Building a Minibinder Against a Bacterial DNA-Repair Methyltransferase, One Mutation at a Time

The target is a bacterial methylated-DNA--protein-cysteine methyltransferase, an enzyme that repairs alkylated DNA by moving the alkyl group onto one of its own cysteines. The binder is a small helical protein of 85 residues.

Target sequence: MATIRHRRIDTPLGTYVLAAGDDALIGVWREAQKHFPVVARLGEEAPQEHSVLDAAASQLLAYLAGERTGFDLPLAPVGTPFQHRVWEQLQTIPYGATTTYGKIAEALDSPRAAQAVGAAVGANPLSIVVPCHRVLASSGDLTGYAGGTQTKEALLRLEGVLLS

Starting binder sequence: DDYERSLRAFREDIERLARRLRRLRRREGRPLRPGEAAALAFAAATPRNLERRLRELRERGRLSPDPSAIVERNREAALAILRAL

The predicted pose of the binder on its target:
Amino acid sequence: MATIRHRRIDTPLGTYVLAAGDDALIGVWREAQKHFPVVARLGEEAPQEHSVLDAAASQLLAYLAGERTGFDLPLAPVGTPFQHRVWEQLQTIPYGATTTYGKIAEALDSPRAAQAVGAAVGANPLSIVVPCHRVLASSGDLTGYAGGTQTKEALLRLEGVLLS
Amino acid sequence: DDYERSLRAFREDIERLARRLRRLRRREGRPLRPGEAAALAFAAATPRNLERRLRELRERGRLSPDPSAIVERNREAALAILRAL
């Protein structure tokens, strides 16, 4: 990553901060969420035109408008090998579907690792784009989402997931 | 169960609020801001996706016992987003 830039966008779910290097998106965070990055990870505010951030902002807003169900963006999240395996599993969860931490752990051939999976899901730096909101506790509990339970509920309702 | 009627009422409420907001902003001398337009689009998308999901479940014999209650909870959630405008 030569130069990291960020951009704020207003959305129906609050202000989101997008961060990218020259060629790939590295972060999507709801402002003031749990695990919001330190300032150094955001870099400077982006110029008026930035091809990756422009595409990410456009696609995120279209998704929130119900006009897209997925994203076509170059991604470069920073993390451990285990975190990357978990985040790859998240990307397989279809729009409008959910899974559980335990099922992800099983998919990774680590069935006792549900707590570690939960930590990696919570550390996802690409909120919404990597769909960590689609992972539930086996009880159906929404707690543990870094963006907050209200945001997770709103995203799931947008996608047509039925919530009790 | 009249959940389809409830879904139509939900869509109509969103549309009514959208028209009211646009009129208010015109009286203020400005169009909707992008964030306001985005919130209306977000709210309008939820009854569409909910209707598709409930229809799919009904066709498979998996519809929950009280689908109208589900519609009402989704309506309240969508309207809460619009009230913040």

The site on the target combines a greasy patch with a polar rim. The patch includes P12, L13, L64, A65, A154, L158 and L162. Around it lie D10, Y95, R157 and stretches of exposed backbone at G96 and G160.

The starting binder meets this surface with its second and third helices. On helix 2, A38 and A39 rest on target P12, A41 touches A65, and F42 reaches P12, L13, L64, A154 and L158. Further along, the side chain of N49 hydrogen-bonds to Y95 and to the backbone of L158, while that of R53 hydrogen-bonds to the backbone of G96 and G160. L54 and L57 lie against L162. On helix 3, I70 also meets L162, R73 sits on S164, and N74 and A77 sit against R157.

Every structure and every binding effect described here is computed by a model; none is measured. Each round mutates the best sequence so far, called the parent sequence.

Problem: F42L and R73D change one residue on helix 2 and one on helix 3. Where does the double variant stand relative to the parent sequence in predicted binding to the target?

Solution: Far behind it, by prediction, so the parent stays. F42 fills the greasy patch between P12 and L158, and R73 lies on S164. With both changed, the model can't place the binder with confidence, so there are no new contacts to compare. Leucine is smaller than phenylalanine and probably fills the patch less well, but R73D changes at the same time and may share the blame.

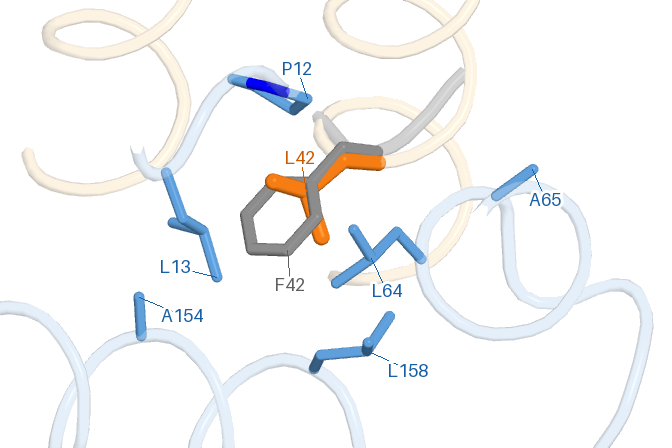
Close-up of F42L, with the old side chain in gray, the new one in orange, and target residues P12, L13, L64, A65, A154 and L158 in blue. The close-ups each come from a single predicted structure, whose polar contacts are dashed; the text goes by what most predictions agree on, which may be fewer bonds.

Problem: A39M and A41V enlarge two small residues on helix 2. Is this variant predicted to bind the target more weakly than the parent sequence, or more strongly?

Solution: Much more weakly, most likely, and the parent is kept. A39 rests on P12 and A41 on A65, both at close quarters. The variant has no reliable predicted placement. Larger side chains may crowd a helix that sits close to the target, though the pair can't show which mutation matters more.

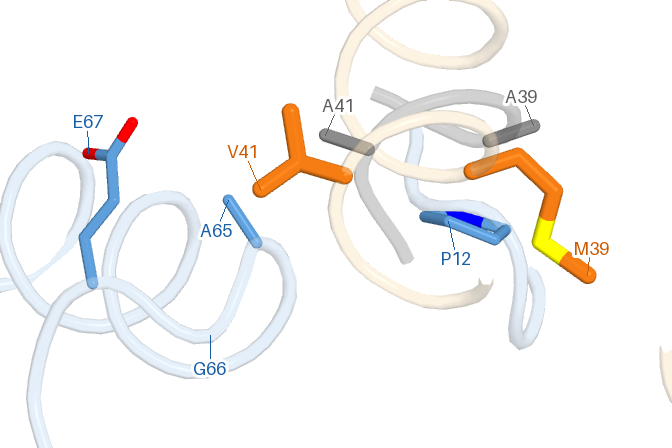
Close-up of A39M and A41V beside target residues P12, A65, G66 and E67.

Problem: L57V trims a single side chain towards the end of helix 2. What is it predicted to do to affinity for the target?

Solution: It is predicted to lower it, by a large margin, and the parent is unchanged. L57 lies against L162, and with valine there the model loses its confident placement of the binder. Valine is shorter and probably covers L162 less well. This mutation is made alone, so the predicted loss belongs to it.

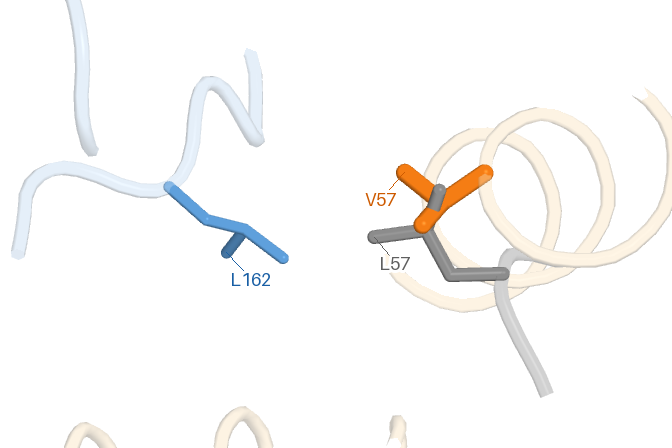
Close-up of L57V beside target residue L162.

Problem: G35R puts a long, charged side chain near the start of helix 2, where glycine has none. Is it expected to enhance affinity or reduce it?

Solution: It is expected to enhance it, and G35R joins the parent sequence. Glycine makes no steady contact with the target. R35 lies against D10 and hydrogen-bonds to the backbone of T11. The likely benefit is a polar side chain that can reach an acidic part of the rim that was previously left alone.

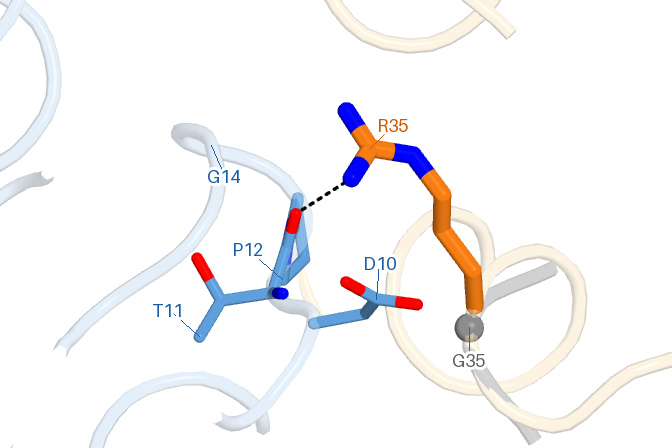
Close-up of G35R beside target residues D10, T11, P12 and G14.

Problem: R53K, N74Q and I81L are made together, the first on helix 2 and the others on helix 3. How do they rate as a modification to the binder's predicted binding?

Solution: Harmful, most likely, so the parent stays. K53 keeps the hydrogen bond to the backbone of G96 and its packing on G160 and L162. Q74 stays on R157 and even gains a hydrogen bond to the backbone of V161. Residue 81 has only faint contact before and after, while the unmutated A39 loses its packing on P12. These shifts don't clearly explain the result, and no one mutation can be singled out.

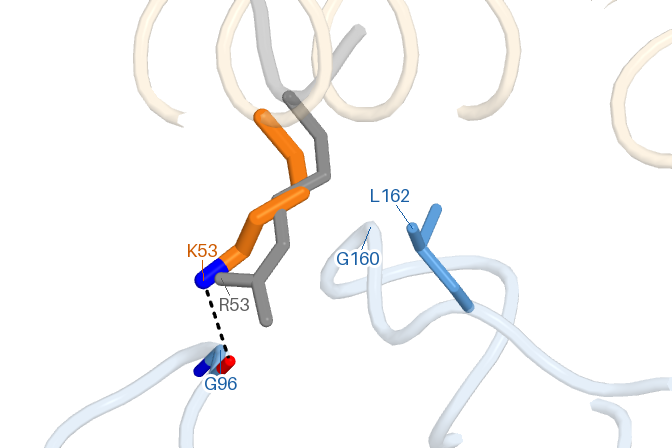
Close-up of R53K beside target residues G96, G160 and L162.

Problem: I70V shaves a little off a greasy residue on helix 3. How does the new binder compare with the parent sequence?

Solution: It is predicted to bind comparably, and the parent is retained. I70 packs against L162, whereas V70 only grazes it. Valine is slightly smaller, which fits the thinner contact, but the prediction suggests that little depends on this spot.

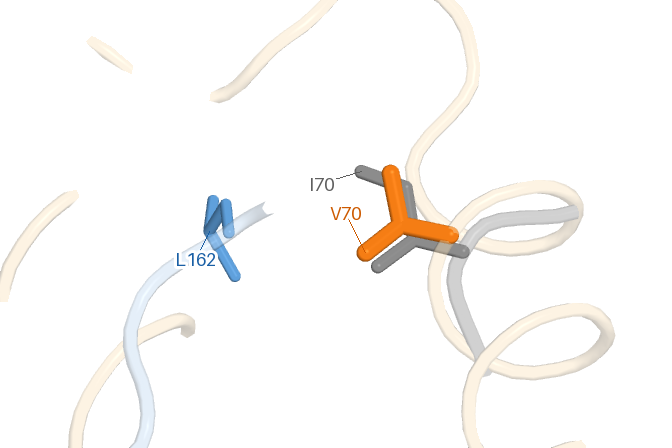
Close-up of I70V beside target residue L162.

Problem: F42L returns, this time with A45G one turn further along helix 2. Where does the pair stand relative to the parent sequence?

Solution: Far behind, according to the model, and the parent carries on. F42 covers P12, L13, L64, A154 and L158, while A45 only brushes A65, G66 and L158. The variant has no trustworthy placement. A smaller residue at 42 may again leave the patch underfilled, but glycine also tends to loosen helices, so the two effects stay tangled.

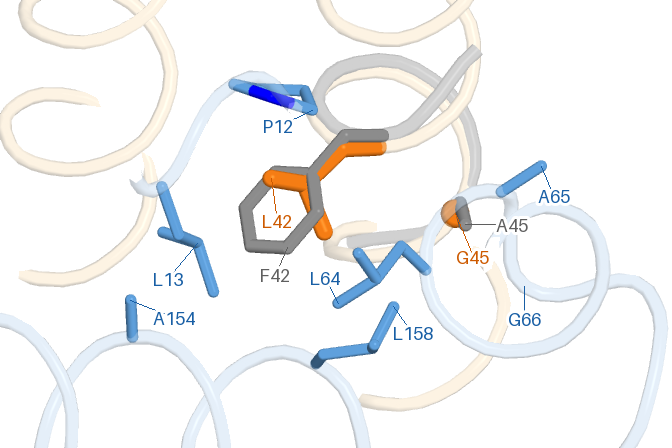
Close-up of F42L and A45G beside target residues P12, L13, L64, A65, G66, A154 and L158.

Problem: A45S adds a small polar group to helix 2, and L50F adds an aromatic ring nearby. Is the binder expected to hold the target more weakly or more strongly?

Solution: Much more weakly, most likely, and the parent remains in place. Neither original residue does much at the interface: A45 skims A65, G66 and L158, and L50 skims L162. Even so, the model can't settle on a pose for the variant. The bulk of phenylalanine may be hard to accommodate, but such light contacts don't explain so large a loss.

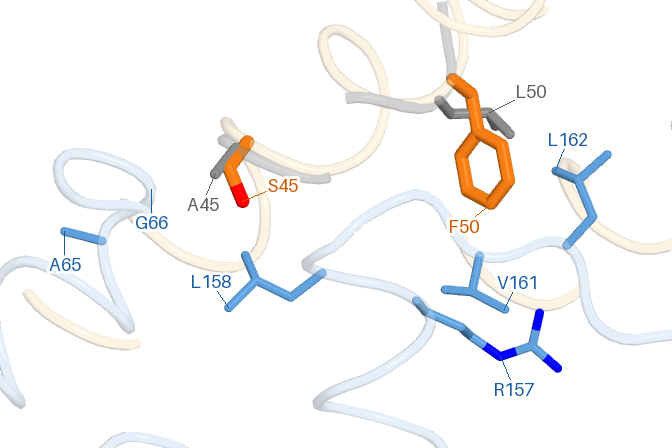
Close-up of A45S and L50F, with the variant laid onto the earlier design's pose, beside target residues A65, G66, R157, L158, V161 and L162.

Problem: N49R, R73V and N74E alter one polar residue on helix 2 and two on helix 3. What are they predicted to do to affinity for the target?

Solution: They are predicted to lower it greatly, and the parent is kept. In the parent, N49 hydrogen-bonds to Y95 and to the backbone of L158, R73 hydrogen-bonds to the backbone of S164, and N74 sits on R157. No confident arrangement survives the triple change. Arginine is much larger than asparagine and may not fit the place of N49, but the other two mutations could contribute.

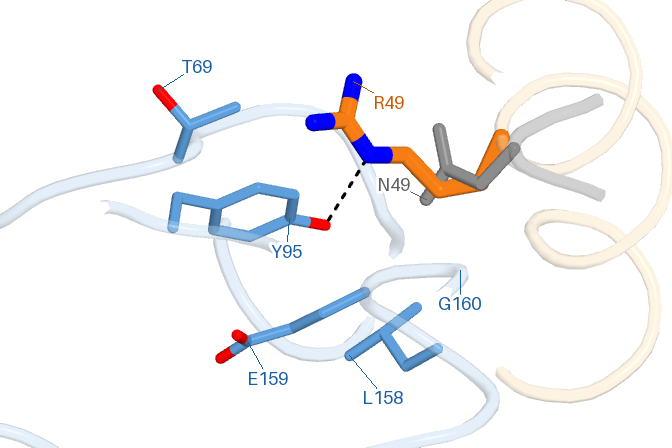
Close-up of N49R beside target residues T69, Y95, L158, E159 and G160.

Problem: T46V makes a helix 2 residue greasier, and P67A replaces a proline on helix 3. Is the pair expected to enhance affinity or reduce it?

Solution: It is expected to enhance it, and both mutations enter the parent sequence. The contacts give little reason why. Residue 46 brushes R157 and L158 before and after, residue 67 makes no steady contact either way, and I70 actually loses its packing on L162. Alanine suits a helix better than proline does, so a steadier binder is one possibility.

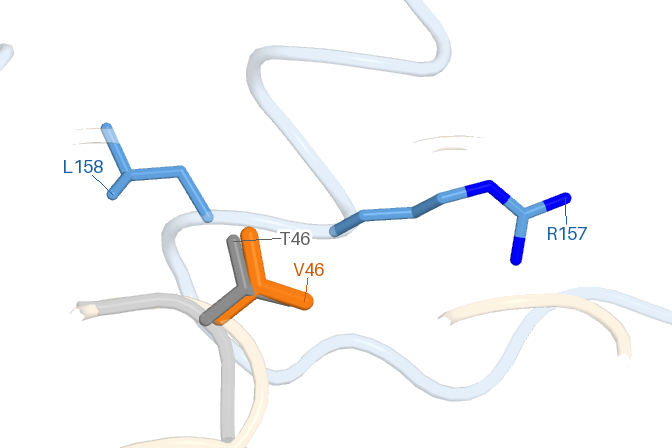
Close-up of T46V beside target residues R157 and L158.

Problem: R35N shortens the side chain recently placed near the start of helix 2, while A77T and L79I alter helix 3. How does the trio rate as a modification to predicted binding?

Solution: Beneficial, most likely, and all three are carried forward. N35 still meets D10 and now T11 as well. T77 touches A154 and R157 and hydrogen-bonds to R157, where A77 only packed on R157. Residue 79 has no steady contact in either version. The added polar group at 77 is a plausible help, though the trio can't be separated. There are apparent costs too: F42 loses P12, and R73 now sits near R157, which is also positively charged.

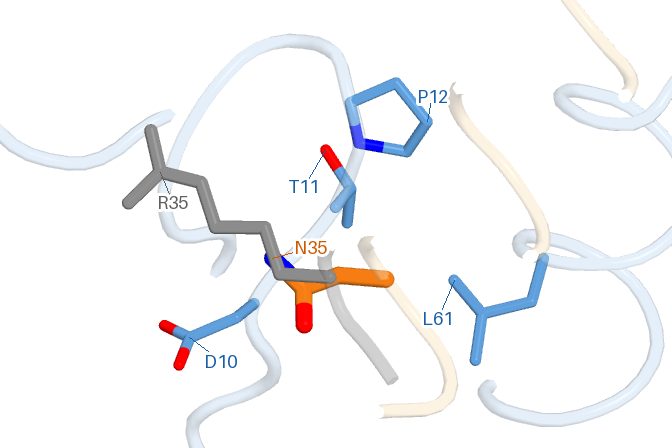
Close-up of R35N beside target residues D10, T11, P12 and L61.

Problem: A39K and R53H fall on helix 2, and N74M on helix 3. Following these mutations, how does the binder compare with the parent sequence?

Solution: It is predicted to bind far worse, so the parent stands. A39 rests on P12, R53 hydrogen-bonds to the backbone of G96 and G160 while covering L162, and N74 sits on R157. The variant gets no dependable pose. Histidine is shorter than arginine and probably can't replace its reach, but the long lysine at 39 and the loss of a polar group at 74 are also candidates.

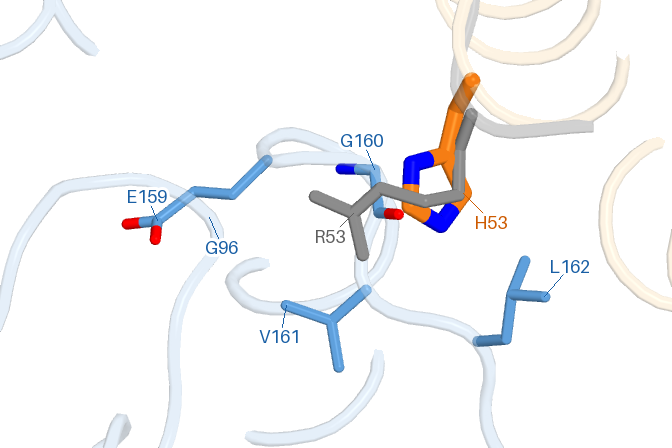
Close-up of R53H, with the variant laid onto the earlier design's pose, beside target residues G96, E159, G160, V161 and L162.

Problem: F42I tries another greasy residue on helix 2, and R73E reverses a charge on helix 3. Where does this variant stand relative to the parent sequence?

Solution: Far behind it, by prediction, with no change of parent. F42 packs on L13, L64, A154 and L158, and R73 sits near the like-charged R157. A negative charge might seem welcome there, yet the model finds no confident placement for the double variant. Isoleucine is smaller than phenylalanine and may underfill the patch, though R73E can't be cleared.

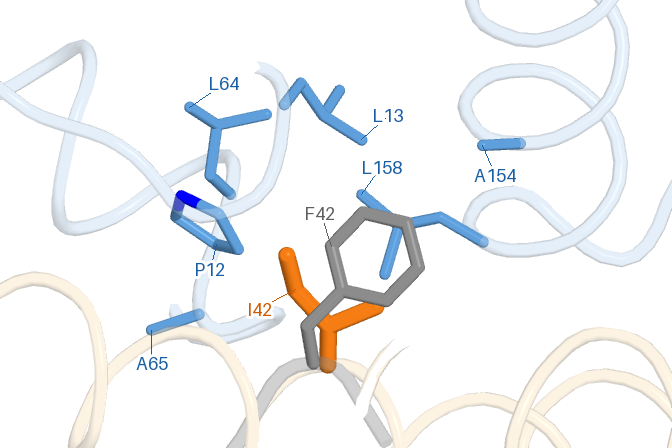
Close-up of F42I beside target residues P12, L13, L64, A65, A154 and L158.

Problem: V46A and R53K both sit on helix 2, and both are modest swaps. Is the result predicted to be a weaker or a stronger binder than the parent sequence?

Solution: Much weaker, most likely, and the parent holds. This time the pose can be read. Residue 46 brushes R157 and L158 as before, but K53 keeps only its packing on L162 and loses the hydrogen bonds to the backbone of G96 and G160. L57 gains contact with L162, which evidently doesn't compensate. Lysine keeps the positive charge but has fewer hydrogen-bonding groups than arginine, a likely part of the loss, although V46A is not excluded.

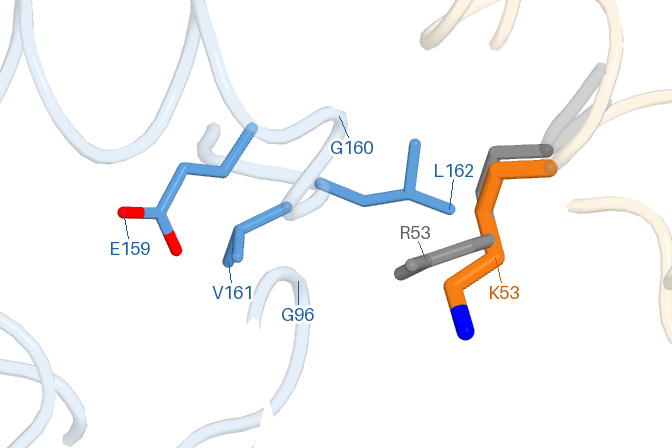
Close-up of R53K beside target residues G96, E159, G160, V161 and L162.

Problem: R73A removes a long charged side chain from helix 3. What is it predicted to do to affinity for the target?

Solution: It is predicted to leave it essentially unchanged, and the parent is retained. R73 sits close to R157, and A73 barely grazes it. Removing one positive charge beside another could offset the lost reach, which would fit a neutral result.

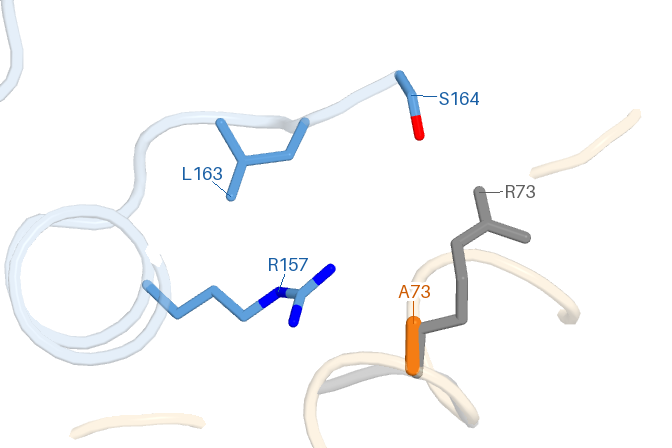
Close-up of R73A beside target residues R157, L163 and S164.

Problem: F42L appears once more, now with N49E, both on helix 2. Is the pair expected to enhance affinity or reduce it?

Solution: It is expected to reduce it severely, and the parent stays. F42 covers L13, L64, A154 and L158, while N49 hydrogen-bonds to Y95 and to the backbone of L158. The variant has no confident pose. Glutamate is larger than asparagine and negatively charged, so it may be a poor stand-in, but leucine at 42 is an equally open suspect.

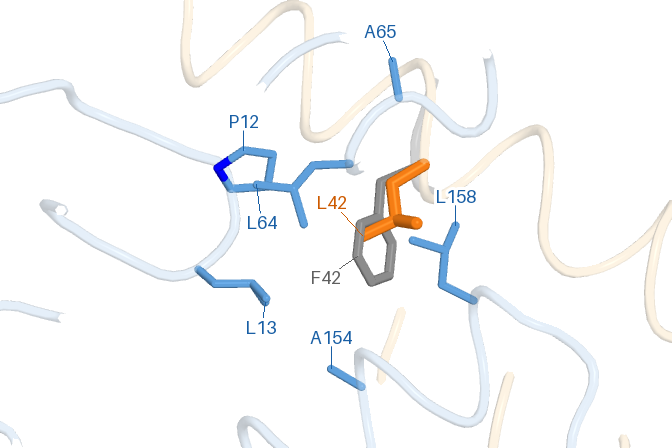
Close-up of F42L, with the variant laid onto the earlier design's pose, beside target residues P12, L13, L64, A65, A154 and L158.

Problem: F42M swaps the aromatic ring on helix 2 for a long, flexible, greasy chain. How does it rate as a modification to predicted binding?

Solution: Neutral, most likely, so the parent sequence is left as it is. M42 keeps the contacts with L13, L64, A154 and L158 and adds P12. Methionine is long enough to span the patch, which suggests that greasy reach matters more here than aromaticity.

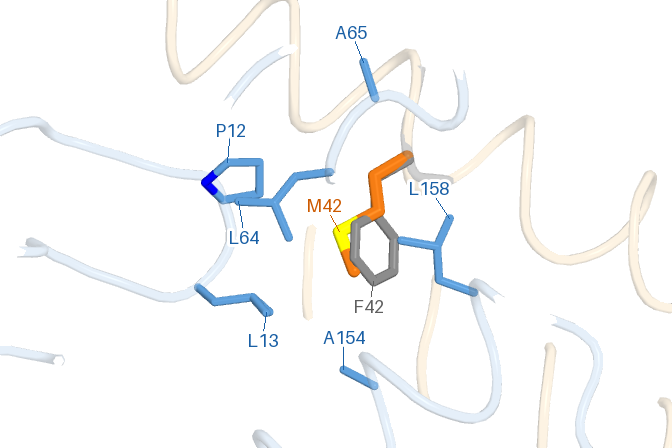
Close-up of F42M beside target residues P12, L13, L64, A65, A154 and L158.

The best design is therefore the parent sequence from the round that brought in R35N, A77T and L79I. Compared with the starting binder it carries G35N, T46V, P67A, A77T and L79I, and it is predicted to bind far better.

Final binder sequence: DDYERSLRAFREDIERLARRLRRLRRREGRPLRPNEAAALAFAAAVPRNLERRLRELRERGRLSPDASAIVERNRETAIAILRAL

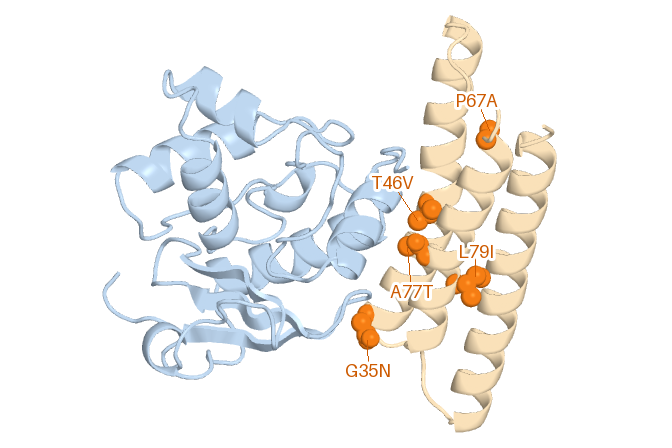
The whole final complex, with the target in pale blue, the binder in pale orange, and the side chains that differ from the start as orange spheres.

What does this target want from a binder? The predictions favor a long, greasy side chain at position 42 to cover L13, L64, A154 and L158. Phenylalanine and methionine both serve, while leucine and isoleucine appear only in variants that are predicted to fare far worse, always with company. Position 57 favors leucine over valine, the clearest single predicted loss seen here. Position 70 is more forgiving.

The polar rim favors side chains that can hydrogen-bond. Asparagine at 49 serves Y95 and the backbone of L158, and arginine at 53 serves the backbone of G96 and G160. Every variant that changes either one is predicted to do worse, though never as a lone mutation. A polar residue at 35 to meet D10 is favored over glycine, and threonine at 77 looks promising beside R157, though it arrives with other changes.

Small residues at 39 and 41 look prudent where helix 2 runs close to P12 and A65, since the larger ones tried there accompany large predicted losses. The arginine at 73 seems dispensable, as alanine is predicted to do equally well, but the acidic replacements come only in failing combinations. The predictions advise against shrinking the greasy contacts at 42 and 57, crowding the alanines, or giving up the hydrogen bonds at 49 and 53.